The target is a family 113 glycoside hydrolase from Streptomyces: MDVIGIDAYWPLSEAPTRDTARLRRAWQPIRQELAAFARAQDRRVLFTEAGYVSQRGATTAPYSWTVSREPAPDEQAAAYRALLDSFTGRDWWAGVCWWMWDDWPDSGETPARLAYTPHGKPAEAVLREKWGAAQGTR

The starting binder is a nanobody (VHH) of 117 residues: QVQLQESGGGLVQPGGSLRLSCAASGSIYTINDMGWYRQAPGKQREPVAISFFPGMSSYAEPVKGRFTISRDNAQNKVYLQMNSLKPEDTAVYYCWLRLLVGGRESWGQGTQVTVSS

Backbone model:
Amino acid sequence: MDVIGIDAYWPLSEAPTRDTARLRRAWQPIRQELAAFARAQDRRVLFTEAGYVSQRGATTAPYSWTVSREPAPDEQAAAYRALLDSFTGRDWWAGVCWWMWDDWPDSGETPARLAYTPHGKPAEAVLREKWGAAQGTR
Amino acid sequence: QVQLQESGGGLVQPGGSLRLSCAASGSIYTINDMGWYRQAPGKQREPVAISFFPGMSSYAEPVKGRFTISRDNAQNKVYLQMNSLKPEDTAVYYCWLRLLVGGRESWGQGTQVTVSS
């Protein structure tokens, strides 16, 4: 397998937002730079981790488990959709491994409704809509 | 390995300005985070400003509105424009780089900034 793995937790906004079109626009410069990088390395890029907590402000600090403690599953879903809209189908992009299929046991302050898991949240529906085979295209 | 070289430090009066520069060289992928940390005497090193790939920035609260980070990705340089300097900004300022592939951090040797009347 000839891919480069990157953890994809870049901020997409300076303020909380669930506007998918705005988030897609924020991805444009990132995608352009990653495409150039993939071409220069003659390799594909795999997002080895990416994810968004279901909290208000997840798009401003996606690497944070505890950005606001205010539920925002629609912000999470918009972030999932914007990423998949931006990268799906590009021949240099090998896919994404979404962070979090289990809760963090030692992070008892972060209940499932506020965590990275998309299970039982609008983001899960986005994944079903967008991803049938995409995670297998490495 | 990656080497980082800072410049632009010095002595300045309160309310003055300085511009720090840092050049990265060595084994660098073109995608990386760069930024500035500082360490005052007797304190721990703390983040000041970070330029996340490809251009989103984060600032420590004491410097918001006064400091501006910018970068030249083609030349692997990062800059810190420091305005309205206060005595509390006196510290050694370290250039910092994190490679997105592999996550390895690199640090410069530091440049002294002294704000004093």

The site combines a helical face of the target (I30, E33, L34, F37, Q41), a strand (I4 to I6), and loops carrying W10 to E14 and Y63. At the start, the binder's CDR1 loop meets target F37, its CDR2 spans the helical face and the loops, and its CDR3 reaches target I4, W10 and F37. Numbering is sequential along each chain and follows no antibody scheme, and every mutation is in the binder. All structures and binding outcomes are computed predictions, not measurements.

Each trial is compared with the baseline, the best design so far. The first pairs M56W in CDR2 with L100K in CDR3, and predicted binding worsens. Binder M56 lies along the target loop from P11 to E14, and binder L100 rests against target W10. The variant cannot be placed on the target with confidence. Tryptophan may be too bulky for the loop, or lysine may bring a charge into a nonpolar contact, but the trial cannot separate the two.

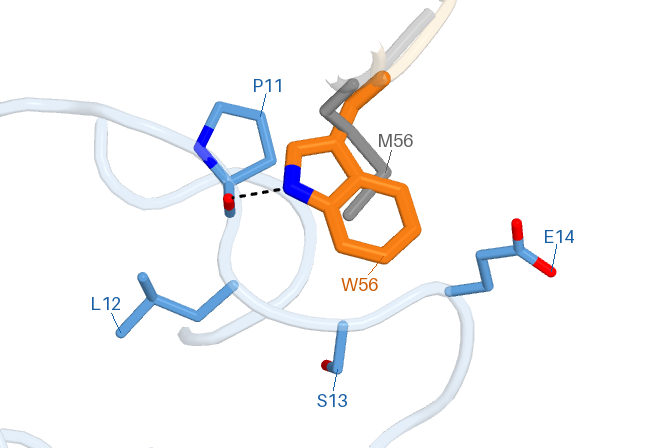
M56W beside target P11, L12, S13 and E14, with the old side chain gray, the new one orange and target residues blue. Only one of the repeated predictions is pictured each time, with dashes for its possible hydrogen bonds; a bond that most other predictions lack is treated as absent in the text.

Trial 2 evaluates F52N with F53M, both in CDR2, and the result is a looser predicted binder than the baseline. Binder F52 touches target P11 and Y63, while binder F53 sits among target W10, I30, E33 and L34. With both rings gone, no reliable pose emerges. A small polar amide and a flexible thioether probably make a poor joint substitute for two flat nonpolar surfaces.

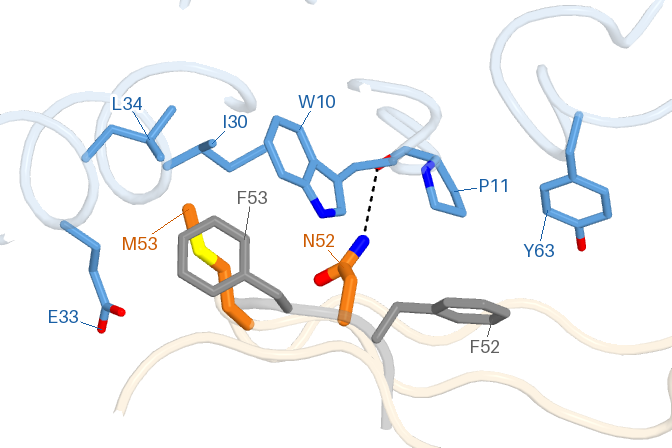
F52N and F53M with target W10, P11, I30, E33, L34 and Y63.

For P54G in CDR2, trial 3, the model expects binding to rise sharply. The proline presses against target I30, whereas glycine only grazes target P29 and I30, so added contact does not explain the gain. Proline restricts the backbone and glycine frees it, which may let the neighboring binder residues settle more comfortably. P54G enters the baseline.

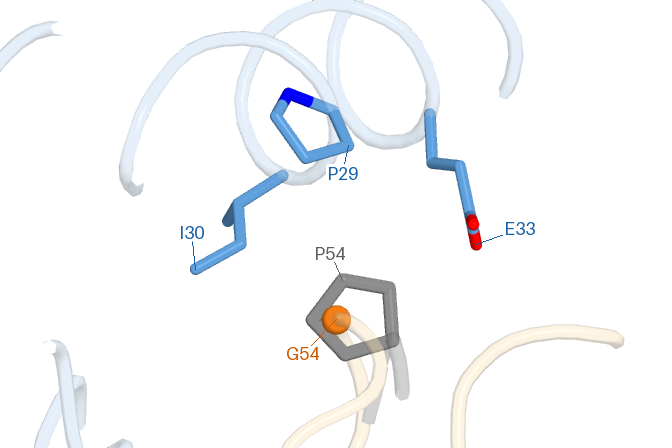
P54G near target P29, I30 and E33.

In trial 4, the verdict on F52G with L100P is that predicted binding is much worse. In the baseline, binder F52 contacts target W10, P11 and Y63, and binder L100 contacts target I6 and W10. The variant has no dependable placement. Glycine removes the ring outright and proline may distort CDR3, so either could be responsible.

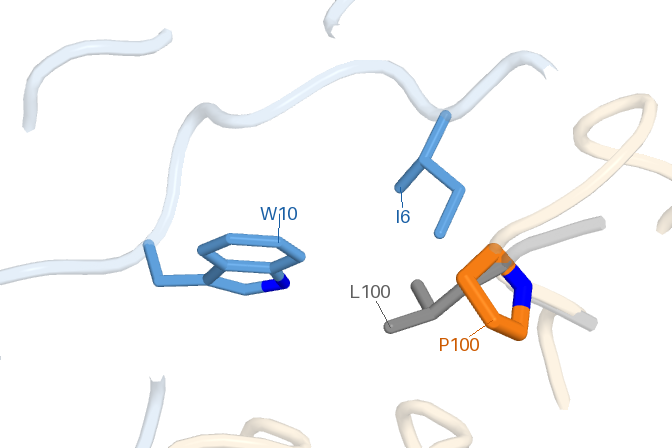
L100P near target I6 and W10, with the variant laid onto the earlier design's pose.

Trial 5 tests I31F in CDR1 and yields a binder predicted to hold more loosely than the baseline. The phenylalanine keeps the isoleucine's contact with target F37 and adds target E33. The contacts alone do not explain the loss, though a rigid ring beside a carboxylate may fit less well than a compact aliphatic group.

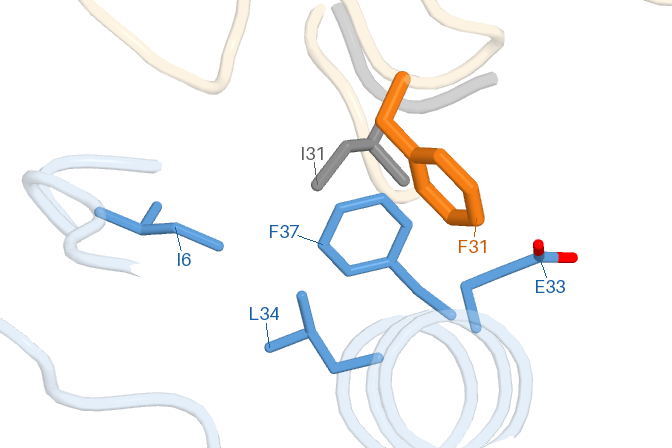
I31F among target I6, E33, L34 and F37.

For F53W with L100F, trial 6, binding is expected to fall steeply. Both original binder residues touch target W10, with F53 also against the helical face and L100 against target I6. The enlarged pair gives no convincing complex. Both mutations preserve hydrophobic character, so crowding around target W10 is a plausible cause.

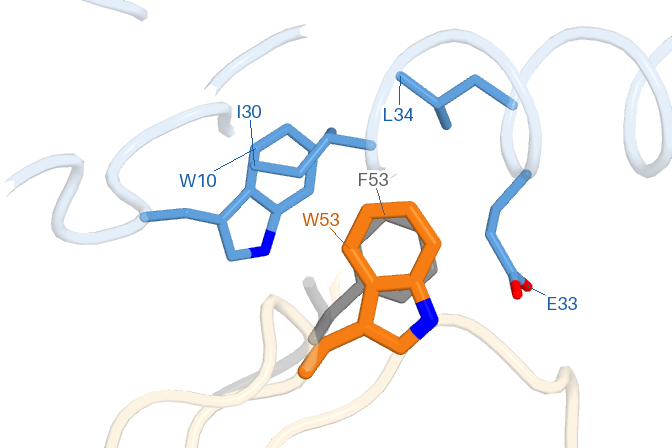
F53W with target W10, I30, E33 and L34.

Trial 7 makes G102I in CDR3, and the computed verdict is worse binding. The glycine brushes target G5, but isoleucine finds no lasting partner, and binder F52 loses its contact with target W10. A branched side chain may restrict the loop's backbone while offering no packing in return.

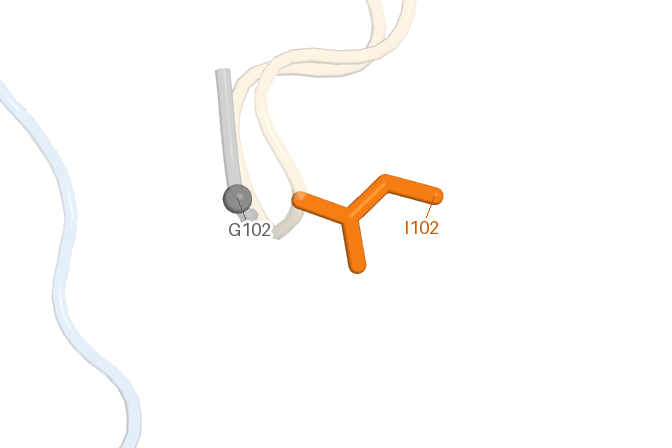
G102I, with no target residue close enough to be drawn.

Trial 8 examines F53G, and the variant is predicted to bind about as tightly as the baseline. Glycine only skims target W10 and I30, and the interface rearranges. Binder F52 and L100 leave target W10, while binder I31 leaves target F37 to lie against W10 and make a backbone hydrogen bond to it. Binder T30 gains a hydrogen bond to target E33. These gains appear to offset the missing ring, but the baseline keeps F53.

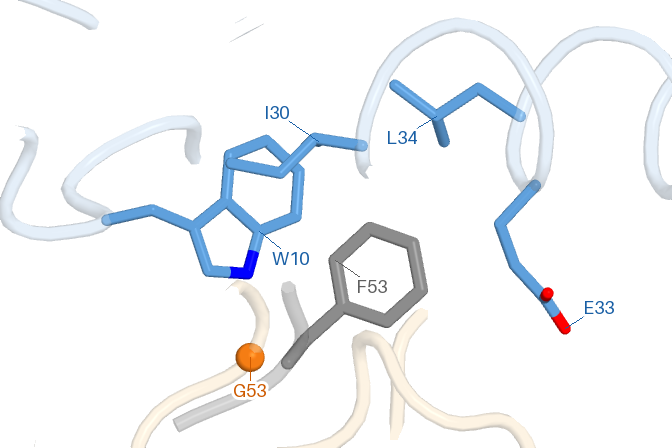
F53G with target W10, I30, E33 and L34.

For T30S in CDR1 with V101W in CDR3, trial 9, the model expects binding to rise. Serine, like threonine, makes only glancing contact with target F37. Tryptophan keeps the valine's contacts with target I4 and F37 and extends to Q41 and R43, while binder I31 picks up target L34. A broad indole can lie against both nonpolar groups and long polar side chains, which may explain the gain, although neither mutation is tested alone. Both are carried forward.

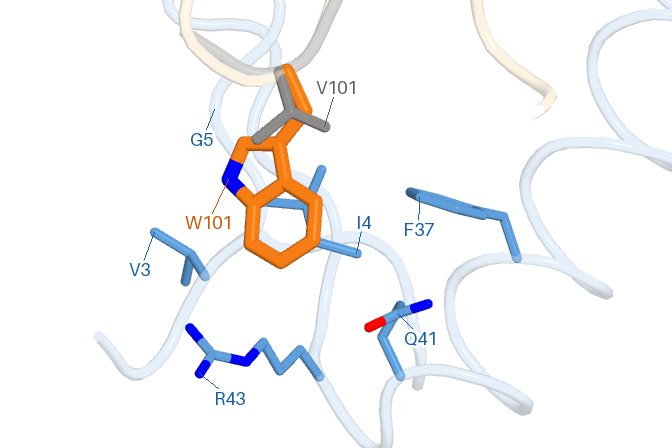
V101W with target V3, I4, G5, F37, Q41 and R43.

Trial 10 combines R98H with the reversion W101V, both in CDR3, and predicted binding worsens. Neither arginine nor histidine at binder position 98 keeps a stable contact with the target. Valine touches target I4, I6 and F37 but falls short of Q41 and R43. This supports a role for the tryptophan's reach, though an indirect effect of R98H remains possible.

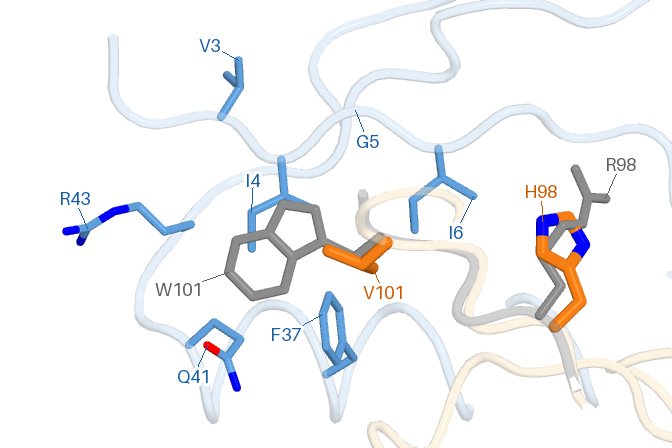
W101V and R98H with target V3 to I6, F37, Q41 and R43.

Under evaluation in trial 11 are S30P and F52L, which give a far looser predicted binder. Binder S30 lies lightly against target F37, and binder F52 meets target W10, P11 and Y63. The variant finds no trustworthy pose. Proline may strain CDR1, and leucine, though hydrophobic, lacks a flat face to lay against those target rings.

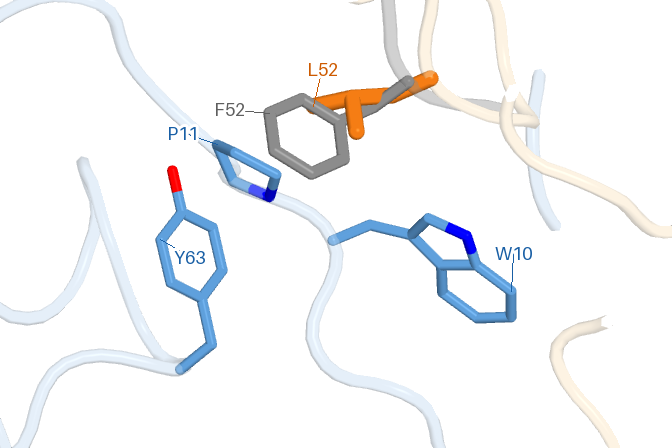
F52L beside target W10, P11 and Y63.

For D33M in CDR1 with L100Y, trial 12, binding is expected to drop markedly. Binder D33 sits at the edge of target W10, against which binder L100 rests. After the change, the binder's placement is uncertain. As in trial 6, two larger side chains arrive near target W10, and crowding is again a reasonable inference.

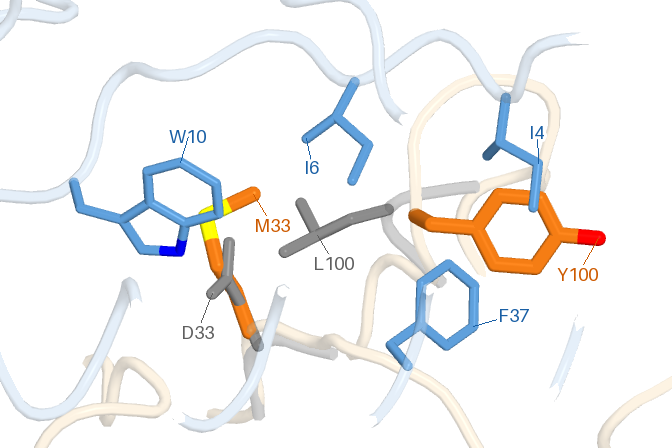
L100Y and D33M with target I4, I6, W10 and F37.

Trial 13 brings F52Y and M56F into CDR2, and predicted binding improves. Tyrosine gives up target W10 but stays against P11 and Y63 and adds a hydrogen bond to Y63. Phenylalanine covers target P11, L12 and S13, as the baseline's methionine does, and also reaches E14. A ring that can hydrogen bond and a broader, stiffer surface along the loop could each contribute. Both mutations join the baseline.

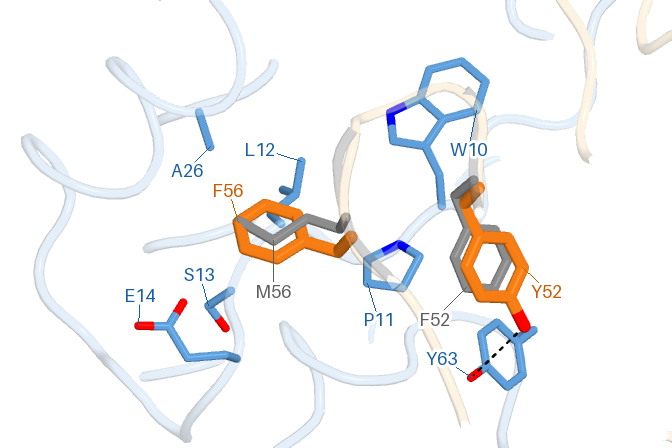
M56F and F52Y with target W10 to E14, A26 and Y63.

Trial 14 evaluates Y29M in CDR1 with G102M in CDR3, and the modeled binder is much looser than the baseline. Binder M29 still touches target F37, while binder M102 loses the glycine's faint contact with target G5. Elsewhere, binder W101 leaves target Q41 and R43, and a baseline hydrogen bond from binder S30 to target E33 disappears. As in trial 7, replacing G102 accompanies losses at other positions, but the missing tyrosine ring may matter too.

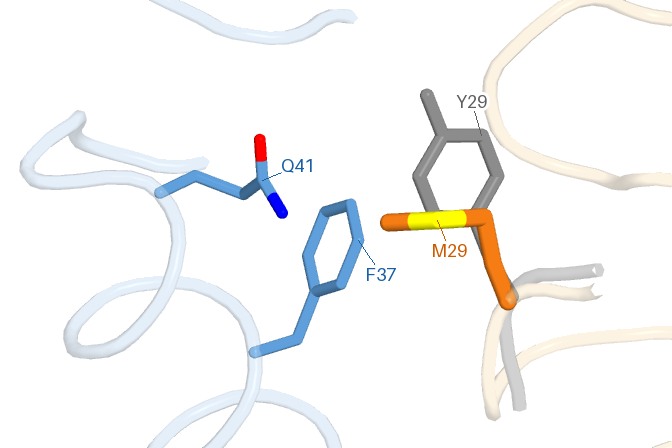
Y29M beside target F37 and Q41.

For L100V with W101V, trial 15, the model expects a large fall in binding. Binder V100 retains target I6 and W10 as partners, but V101 gains I6 at the expense of target Q41 and R43, and binder I31 loses target L34. Shortening two adjacent side chains probably thins the packing of CDR3, even where the partners stay the same.

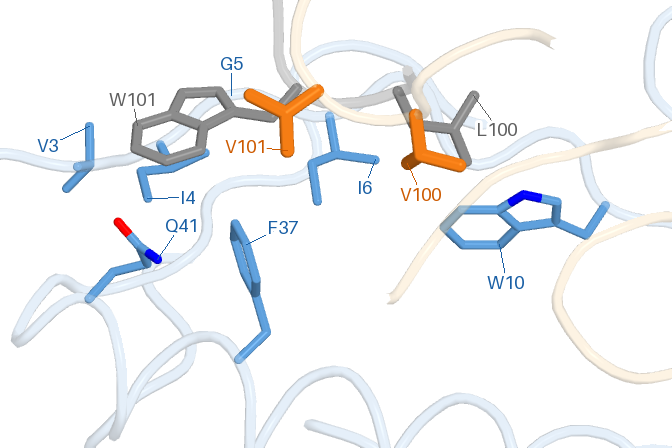
W101V and L100V with target V3 to I6, W10, F37 and Q41.

In trial 16, the computed verdict on F56A is much worse binding. Phenylalanine spans target P11 to E14, whereas alanine reaches only P11. Binder I31 gains target I6, but the hydrogen bond from binder S30 to target E33 is lost. This single mutation isolates position 56 and suggests that a methyl group leaves too much of the target loop uncovered.

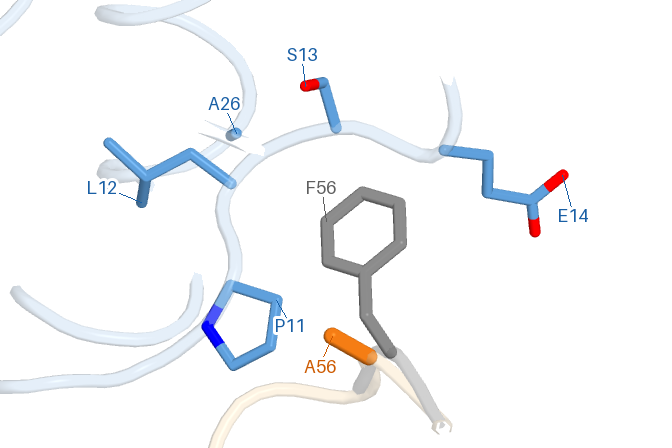
F56A with target P11 to E14 and A26.

Trial 17 tests the reversion F56M, giving a looser predicted binder than the baseline. Methionine touches the same stretch, target P11 to E14, although binder S30 again loses its bond to target E33. Phenylalanine therefore has an advantage of its own in this background, perhaps because a rigid ring gives up less freedom on binding than a flexible chain does.

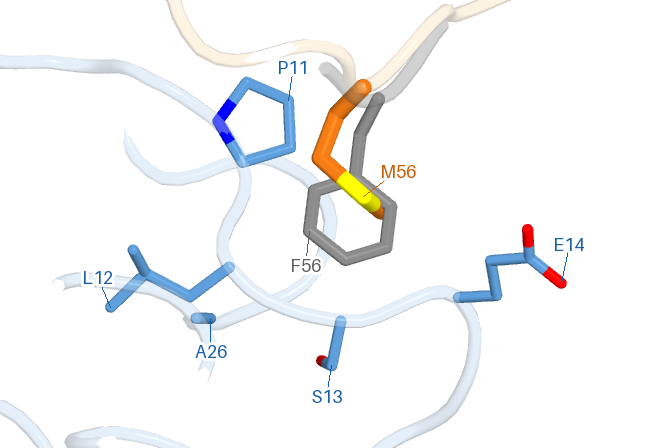
F56M with target P11 to E14 and A26.

For F56I with W101V, trial 18, binding is expected to fall. Isoleucine still spans target P11 to E14, while valine keeps target I4 and F37 and loses Q41 and R43. The bond from binder S30 to target E33 is also absent. Smaller aliphatic groups seem to replace the two rings imperfectly, though their shares of the loss are unknown.

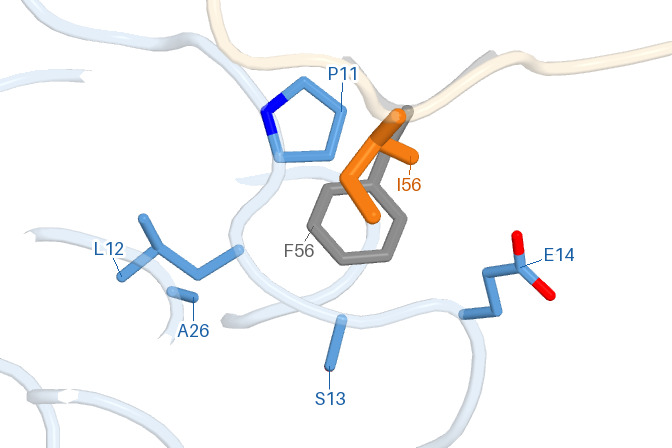
F56I with target P11 to E14 and A26.

The best design overall comes from trial 13 and carries T30S, F52Y, P54G, M56F and V101W. Its interface is modeled with confidence, and it is predicted to bind far better than the starting nanobody.

Its sequence is: QVQLQESGGGLVQPGGSLRLSCAASGSIYSINDMGWYRQAPGKQREPVAISYFGGFSSYAEPVKGRFTISRDNAQNKVYLQMNSLKPEDTAVYYCWLRLLWGGRESWGQGTQVTVSS

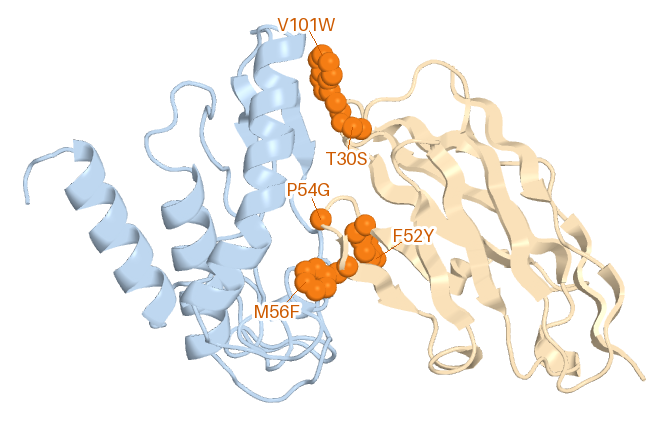
The whole final complex, with the target pale blue, the binder pale orange and side chains that differ from the start as orange spheres.

Against this target, the predictions favor aromatic side chains at particular binder positions: phenylalanine at 56 along target P11 to E14, tyrosine at 52 to pack and hydrogen bond with target Y63, and tryptophan at 101 reaching from target I4 and F37 to Q41 and R43. Of these, only position 56 is isolated by single mutations. Glycine is strongly favored over proline at binder position 54. In CDR1, Y29 and I31 cover target F37, and S30 hydrogen bonds to target E33. Binder L100 bridges target I6 and W10, and binder F53 lies between W10 and the helical face, although the modeled interface can compensate for losing that ring.

The predictions disfavor shrinking binder residue 56, putting phenylalanine at 31, or replacing G102 with a bulky side chain. On the evidence of paired mutations only, they also advise against removing the ring at binder position 52, returning to valine at 101, or exchanging L100 for a charged, aromatic, shorter or backbone-constraining residue.